The target is the ribonuclease P protein component.

Target sequence: MLKLKTKSEFLKVYNQGEKHFGYFQLIYFKKNNLNENRLGVVASKKTGNAVCRNKLKRLFRENFRKQDENLKQGYDIVFIAKKNAGEQFKTLSLSMIEKDSVKIFKRAKMFL

Starting minibinder: HSEASVRAALRHIPRMIALIRRLAREKVPPGQVRAVVEEQIRVVEREFAYFLRNPGVTADDFDLVLTVRTDFAFADD

Predicted complex (target, then binder):
């Protein structure tokens, strides 16, 4: 699983990518020059405490790991936690994140 | 698109002031400070225009996008 690492890589996604809003998450997609997708996960301090943010980031990584084979390749993909996810983090499951992201991937035409 | 979305944009002014003060403390040249501030203004303008064009985007969504995009500019090393 390739990951975005640098500030510059994230800024390029925000400046040049397309964003799509779900109920729990915001997802950016930007075409890269590779033949694989790269993952970024973000949870702002406004979303919740460290326990909350770490759980949400883990759910995003697990969801990406599960979904990646069904997605178009060559994109930088950044998952960003929304306020709703922070408010419900204790009961939030991988299935709930997955269902939310499937709607986003469909709208963005990201499925193979 | 409302008074709430303008208020969301205005909440980022104190963050910009804090950034300027930090850059001044670090003795960053004034030209570089100006470039950073001008870039952040362009980010706010672009995202506000997007918000106005997209009625499904809430004021909380707009605030989230600004927060996330500016966190990378304002974060300590």
């Amino acid at each position: 699983m390739l990951k975005l690492k640098t500030k510059s890589e994230f800024l390029k996604v925000y400046n040049q990518g397309e964003k799509h809003f779900g109920y729990f998450q915001l997802i950016y997609f930007k075409k890269n020059n590779l033949n694989e997708n790269r993952l970024g996960v973000v949870a702002s301090k406004k979303t919740g405490n460290a326990v909350c943010r770490n759980k949400l980031k883990r759910l995003f990584r697990e969801n990406f790991r599960k979904q990646d084979e069904n997605l178009k390749q060559g994109y930088d993909i950044v998952f960003i936690a929304k306020k709703n996810a922070g408010e419900q983090f204790k009961t939030l499951s991988l299935s709930m994140i997955e269902k939310d992201s499937v709607k986003i991937f469909k709208r963005a035409k990201m499925f193979l | 698109h409302s008074e709430a979305s303008v208020r969301a944009a205005l909440r980022h002014i104190p963050r910009m002031i804090a950034l300027i003060r930090r850059l001044a403390r670090e003795k960053v040249p004034p030209g570089q400070v100006r470039a950073v501030v001008e870039e952040q203004i362009r980010v706010v303008e672009r995202e506000f225009a997007y918000f106005l064009r997209n009625p499904g985007v809430t004021a909380d969504d707009f605030d989230l996008v600004l927060t996330v995009r500016t966190d990378f500019a304002f974060a300590d090393d």

All structures and effects described here were computed, not measured, with each outcome reflecting how a model rated the predicted interface.

## Trial 1: D61E

The mutation D61E left the modelled interaction about as strong as in the starting design, which served as the first reference. On the binder's third helix, D61 lay against target F21 and formed a salt bridge with target K82. Glutamate kept both contacts, and its longer side chain also rested against K82. That extra packing brought no evident benefit, so the mutation was not kept.

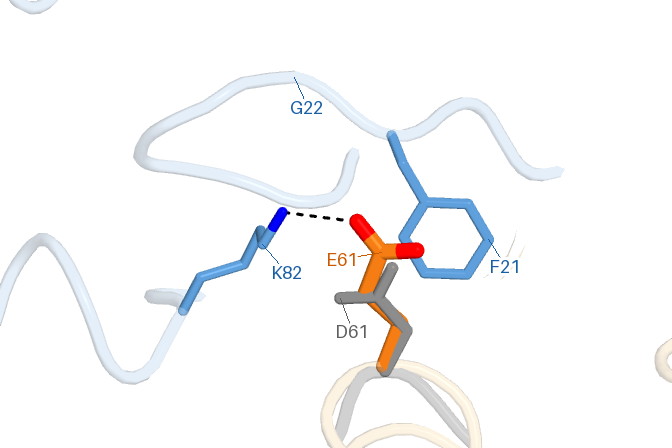
D61E beside target F21, G22 and K82, with the old side chain in gray, the new one in orange and target residues in blue. Dashes in these pictures mark polar contacts in a single prediction; some don't hold up in repeat predictions, and the text doesn't count them.

## Trial 2: D61E and A73F

Pairing D61E with A73F made no real difference to predicted binding. E61 behaved as before. Further along helix 3, A73 had only grazed target K7, and the phenylalanine found no lasting partner on the target. A bigger hydrophobic side chain generally needs a surface to bury against before it can help. The reference stayed the same.

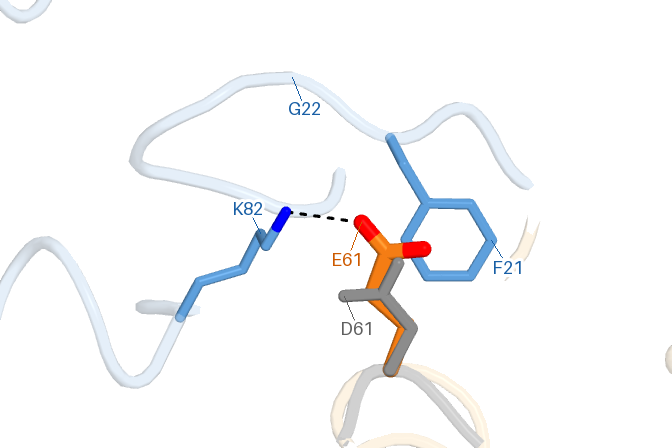
D61E with target F21, G22 and K82.

## Trial 3: V6I

With V6I, the design was no more or less likely to bind, by the model. Position 6 lies in the binder's first helix, where neither valine nor isoleucine made consistent contact with the target. A neutral result was unsurprising for a conservative change away from the interface, and valine stayed.

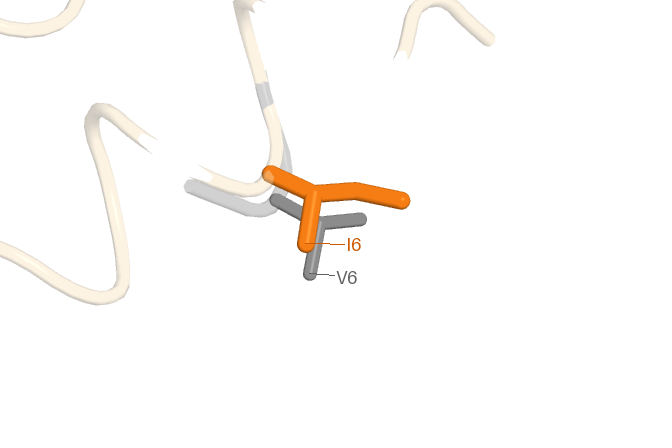
V6I, with no target residue near enough to be drawn.

## Trial 4: F72W and A73Q

F72W and A73Q together left the modelled strength essentially unchanged. In helix 3, F72 had nestled against target K7, F10 and Y14, with a hydrogen bond from its backbone to K7. Tryptophan still met K7 and F10 but gave up Y14 and the hydrogen bond, while Q73 did not engage the target.

Packing also lapsed between binder T67 and target K46, and between binder V68 and target V42. The contacts do not explain why these losses cost so little. Neither mutation was adopted.

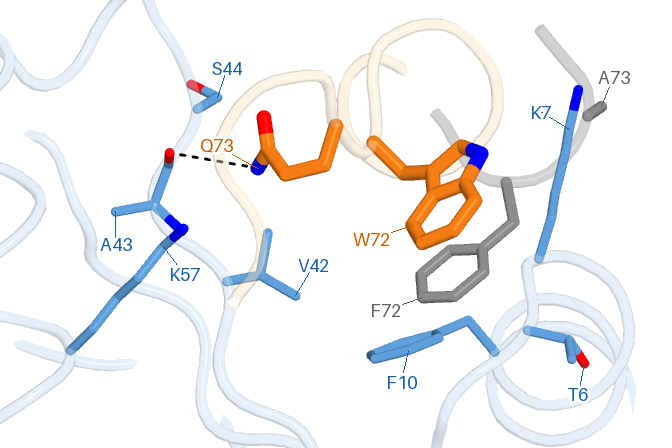
F72W and A73Q, with the old binder laid onto the new pose, near target T6, K7, F10, V42, A43, S44 and K57.

## Trial 5: R69M

The modelled interaction held level after R69M. This helix 3 arginine had leaned on target Y14 and hydrogen-bonded to target N15. Methionine preserved the Y14 contact without the hydrogen bond, and binder V68 again slipped off target V42. The bond to N15 therefore seemed dispensable in this setting, but with nothing gained, R69 remained.

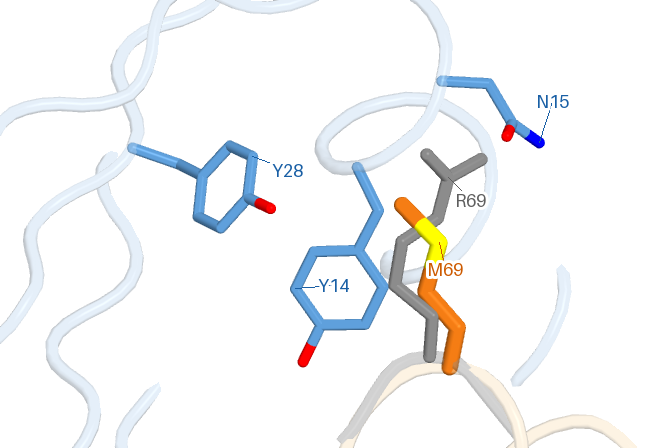
R69M next to target Y14, N15 and Y28.

## Trial 6: T67S and R69T

Shortening two helix 3 side chains with T67S and R69T had no appreciable effect on predicted binding. T67 had both touched and hydrogen-bonded to target K46, and serine sustained neither contact. T69 still reached target Y14 but not N15, and binder V68 lost target V42. These hydrogen bonds may have been worth little because water can satisfy the same groups. The starting design remained the reference.

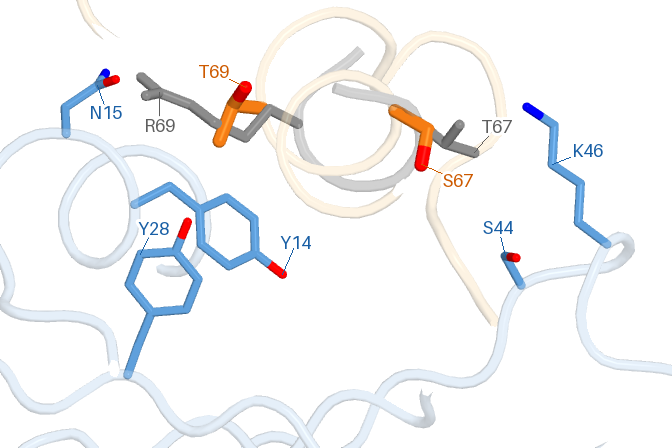
R69T and T67S with target Y14, N15, Y28, S44 and K46.

## Trial 7: D61F and A73N

D61F with A73N made the design far less likely to bind, by the model. The binder could no longer be placed reliably on the target, so there were no new contacts to interpret. Phenylalanine could not replace the salt bridge from D61 to target K82, whereas A73 had hardly been involved. That made D61F the likelier cause, although neither mutation was tested alone. Both were discarded.

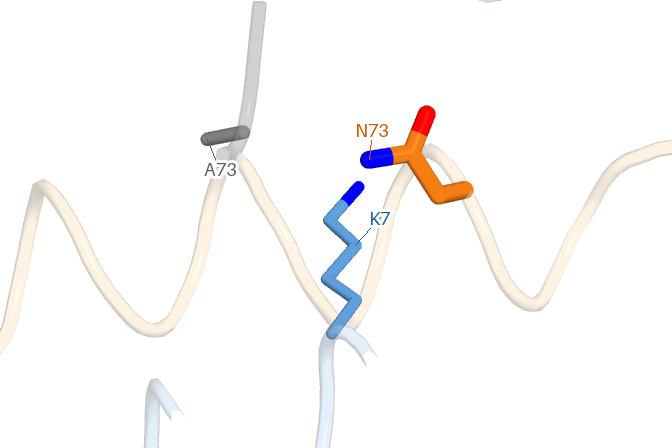
A73N near target K7, with the variant laid onto the earlier design's pose.

## Trial 8: V65E

The modelled interaction became much weaker with V65E. In the middle of helix 3, valine had sat against target K19 and F21. Glutamate stayed against K19, formed a salt bridge with it and hydrogen-bonded to target Y28, but lost F21. Binder R69 also gained a hydrogen bond to the backbone of target Y14.

The new polar bonds look attractive, yet they probably could not repay the loss of nonpolar packing and the cost of stripping water from a carboxylate. V65 was retained.

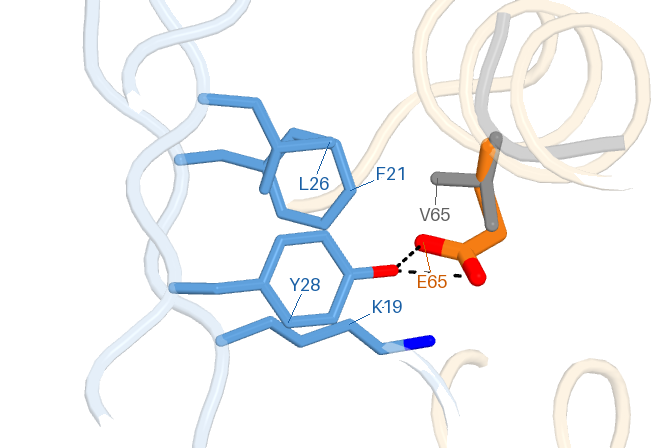
V65E among target K19, F21, L26 and Y28.

## Trial 9: D61W and V68F

Introducing D61W and V68F weakened the modelled interaction. W61 spread over target F21, G22 and K82, but had no charge to pair with the lysine. V68 had fitted against target Y14, V42 and I80, and phenylalanine exchanged V42 for Y28. Nearby, binder L64 lost its contact with target I80.

The missing salt bridge could have been responsible, as could a ring too large for the space valine had filled. The trial did not separate the two, and the reference stood.

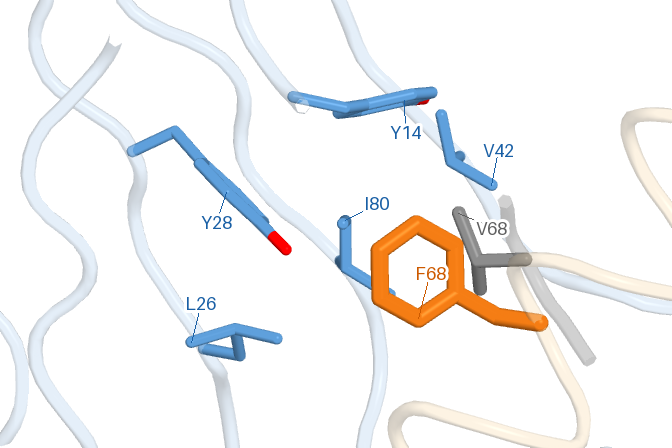
V68F surrounded by target Y14, L26, Y28, V42 and I80.

## Trial 10: D61E and F72H

Combining D61E with F72H strengthened the modelled interaction. E61 again touched target F21 and K82 and held the salt bridge. H72 let go of target K7, stayed against F10 and Y14, and added a hydrogen bond to Y14. Elsewhere, binder R69 bonded to the backbone of target Y14, while the binder's terminal D77 settled against target T6 and bonded to the backbone of K7.

Since D61E alone had been neutral, F72H probably drove the gain, though it may have needed E61 alongside it. Histidine offers a flat ring with polar nitrogens, which plausibly suited a site next to a tyrosine. This double mutant became the reference.

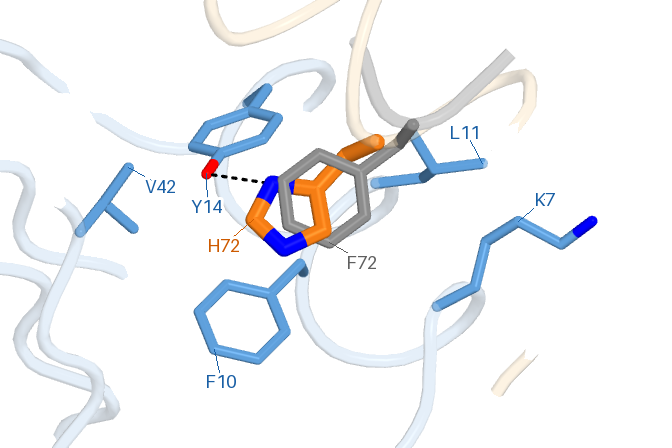
F72H with target K7, F10, L11, Y14 and V42.

## Trial 11: S5A and Y50N

By the model, S5A plus Y50N made binding more likely than for the new reference. Position 5 in helix 1 had no persistent target contact before or after. In helix 2, Y50 had pressed against target K19, which the smaller asparagine only brushed. The bond from binder R69 to the backbone of target Y14 also disappeared.

The contacts offered no clear reason for the gain, and this trial alone could not assign it to either mutation. Both were carried forward.

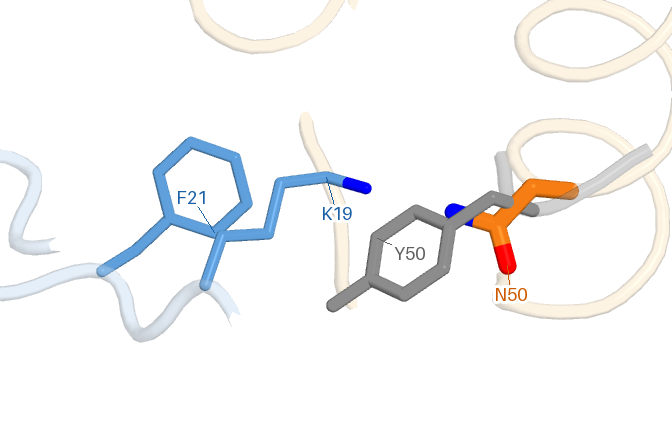
Y50N beside target K19 and F21.

## Trial 12: R69Q and H72A

A weaker modelled interaction followed from R69Q and H72A. Q69 kept target Y14 but lost the hydrogen bond to N15. In the reference, H72 contacted target F10, Y14 and V42 and hydrogen-bonded to Y14, whereas alanine merely touched L11 and Y14. Binder V68 also came away from target V42.

Earlier replacements of R69 had shed the N15 bond without penalty, so removing the histidine ring was the more plausible cause, though it was not isolated. Neither mutation was kept.

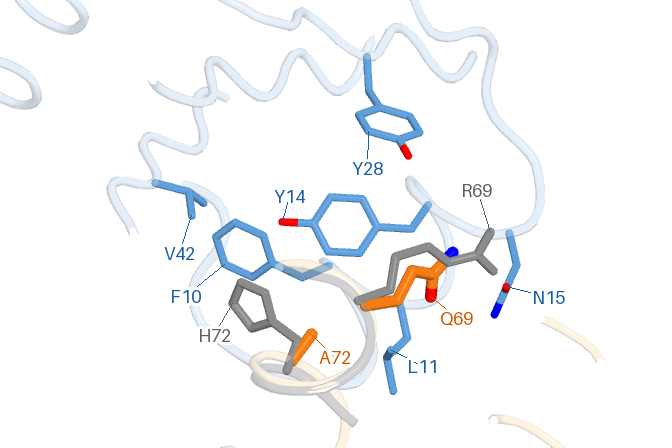
H72A and R69Q with target F10, L11, Y14, N15, Y28 and V42.

## Trial 13: R15Q and N50D

R15Q together with N50D lowered the predicted likelihood of binding. In helix 1, R15 had placed a positive charge near target K46, and glutamine removed that charge while only skimming the lysine. D50 turned asparagine's marginal contact with target K19 into a salt bridge.

Both changes look favorable as simple charge pairing, so the contacts do not account for the result. The reference kept R15 and N50.

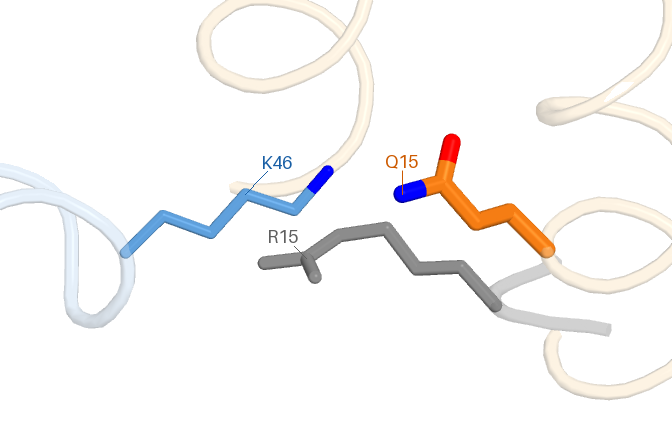
R15Q near target K46.

## Trial 14: E47R and L64G

With E47R and L64G, binding became far less likely in the model, and no dependable bound arrangement emerged. In the reference, E47 on helix 2 formed a salt bridge with target K19, and L64 on helix 3 was tucked against target L26, I80 and K82.

Arginine reversed the charge facing the lysine. Glycine removed a hydrophobic side chain and also tends to destabilize helices. Either could have undone the interface, and both were dropped.

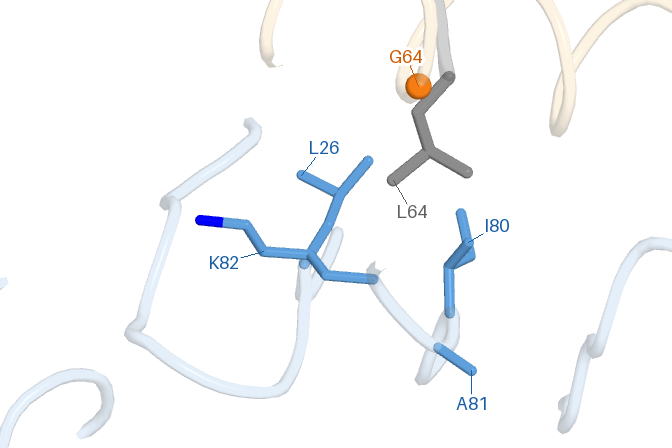
L64G near target L26, I80, A81 and K82, with the variant laid onto the earlier design's pose.

## Trial 15: L19R

The single mutation L19R gave a stronger modelled interaction. Neither leucine nor arginine at this helix 1 position maintained contact with the target, so direct contacts cannot explain it. An indirect effect on how the binder's helices sat together is possible, but that is conjecture. R19 joined the reference.

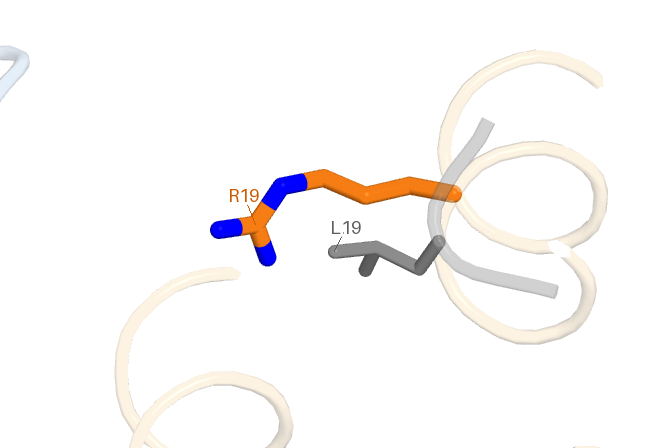
L19R, with the old binder laid onto the new pose and no target residue close enough to be drawn.

## Trial 16: N50Y

Restoring the original tyrosine with N50Y made the modelled interaction weaker. Y50 once more lay against target K19, while binder L64 lost its contact with target L26. The bulky ring may have shifted the binder enough to loosen that hydrophobic fit.

Because this reversal changed position 50 alone, it supported the view that Y50N had contributed to the gain in trial 11. N50 stayed.

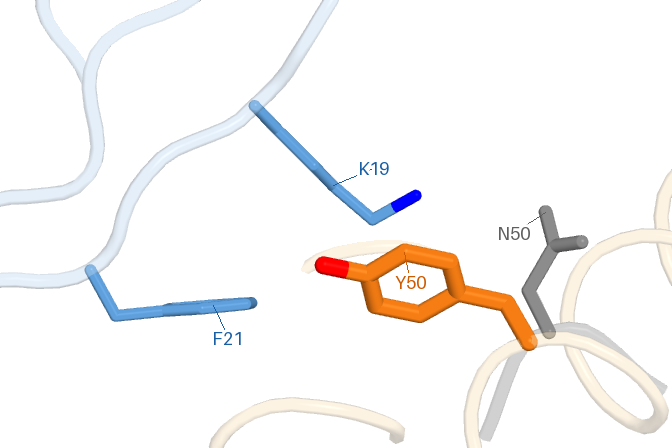
N50Y beside target K19 and F21.

## The final design and what the target wants

The best design came from trial 15 and carried S5A, L19R, Y50N, D61E and F72H. It was far more likely to bind than the start, by the model, and its interface was predicted with confidence.

Final sequence: HSEAAVRAALRHIPRMIARIRRLAREKVPPGQVRAVVEEQIRVVEREFANFLRNPGVTADEFDLVLTVRTDHAFADD

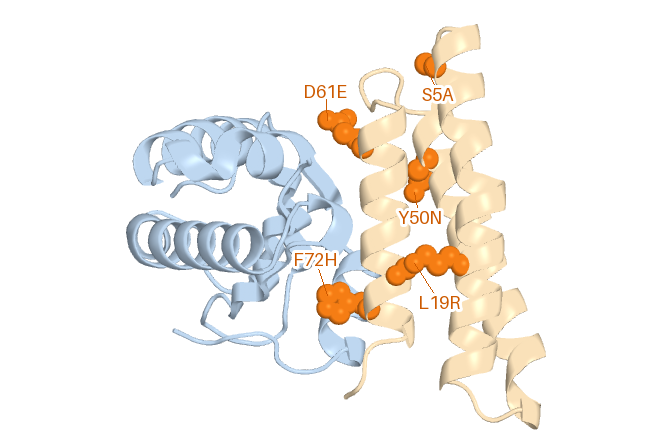
The whole final complex, with the target in pale blue, the binder in pale orange and side chains that differ from the start as orange spheres.

The predictions favor an interface carried by binder helix 3, with moderately sized nonpolar side chains at its center. L64 met target L26, I80 and K82, V65 met target K19 and F21, and V68 met target Y14, V42 and I80. At binder position 72 they favor a ring against target F10 and Y14, with histidine, which also hydrogen-bonded to Y14, appearing in the best designs.

Around that center, the favored designs kept acids opposite lysines: binder E47 with target K19, D61 or E61 with target K82, and D63 with target K46, although none of these charges was removed on its own. Binder position 50 did best as a small, neutral asparagine, positions 67 and 69 tolerated losing their hydrogen bonds, and arginine was preferred to leucine at position 19, outside the interface.

The predictions argue against glutamate at binder position 65 and tyrosine at 50. With less certainty, since the mutations came in pairs, they also disfavor large aromatics at 61 and 68, glycine at 64, alanine at 72 and a positive charge at 47. An added salt bridge was no guarantee of progress, as both variants that gained one to target K19 were predicted to bind more weakly.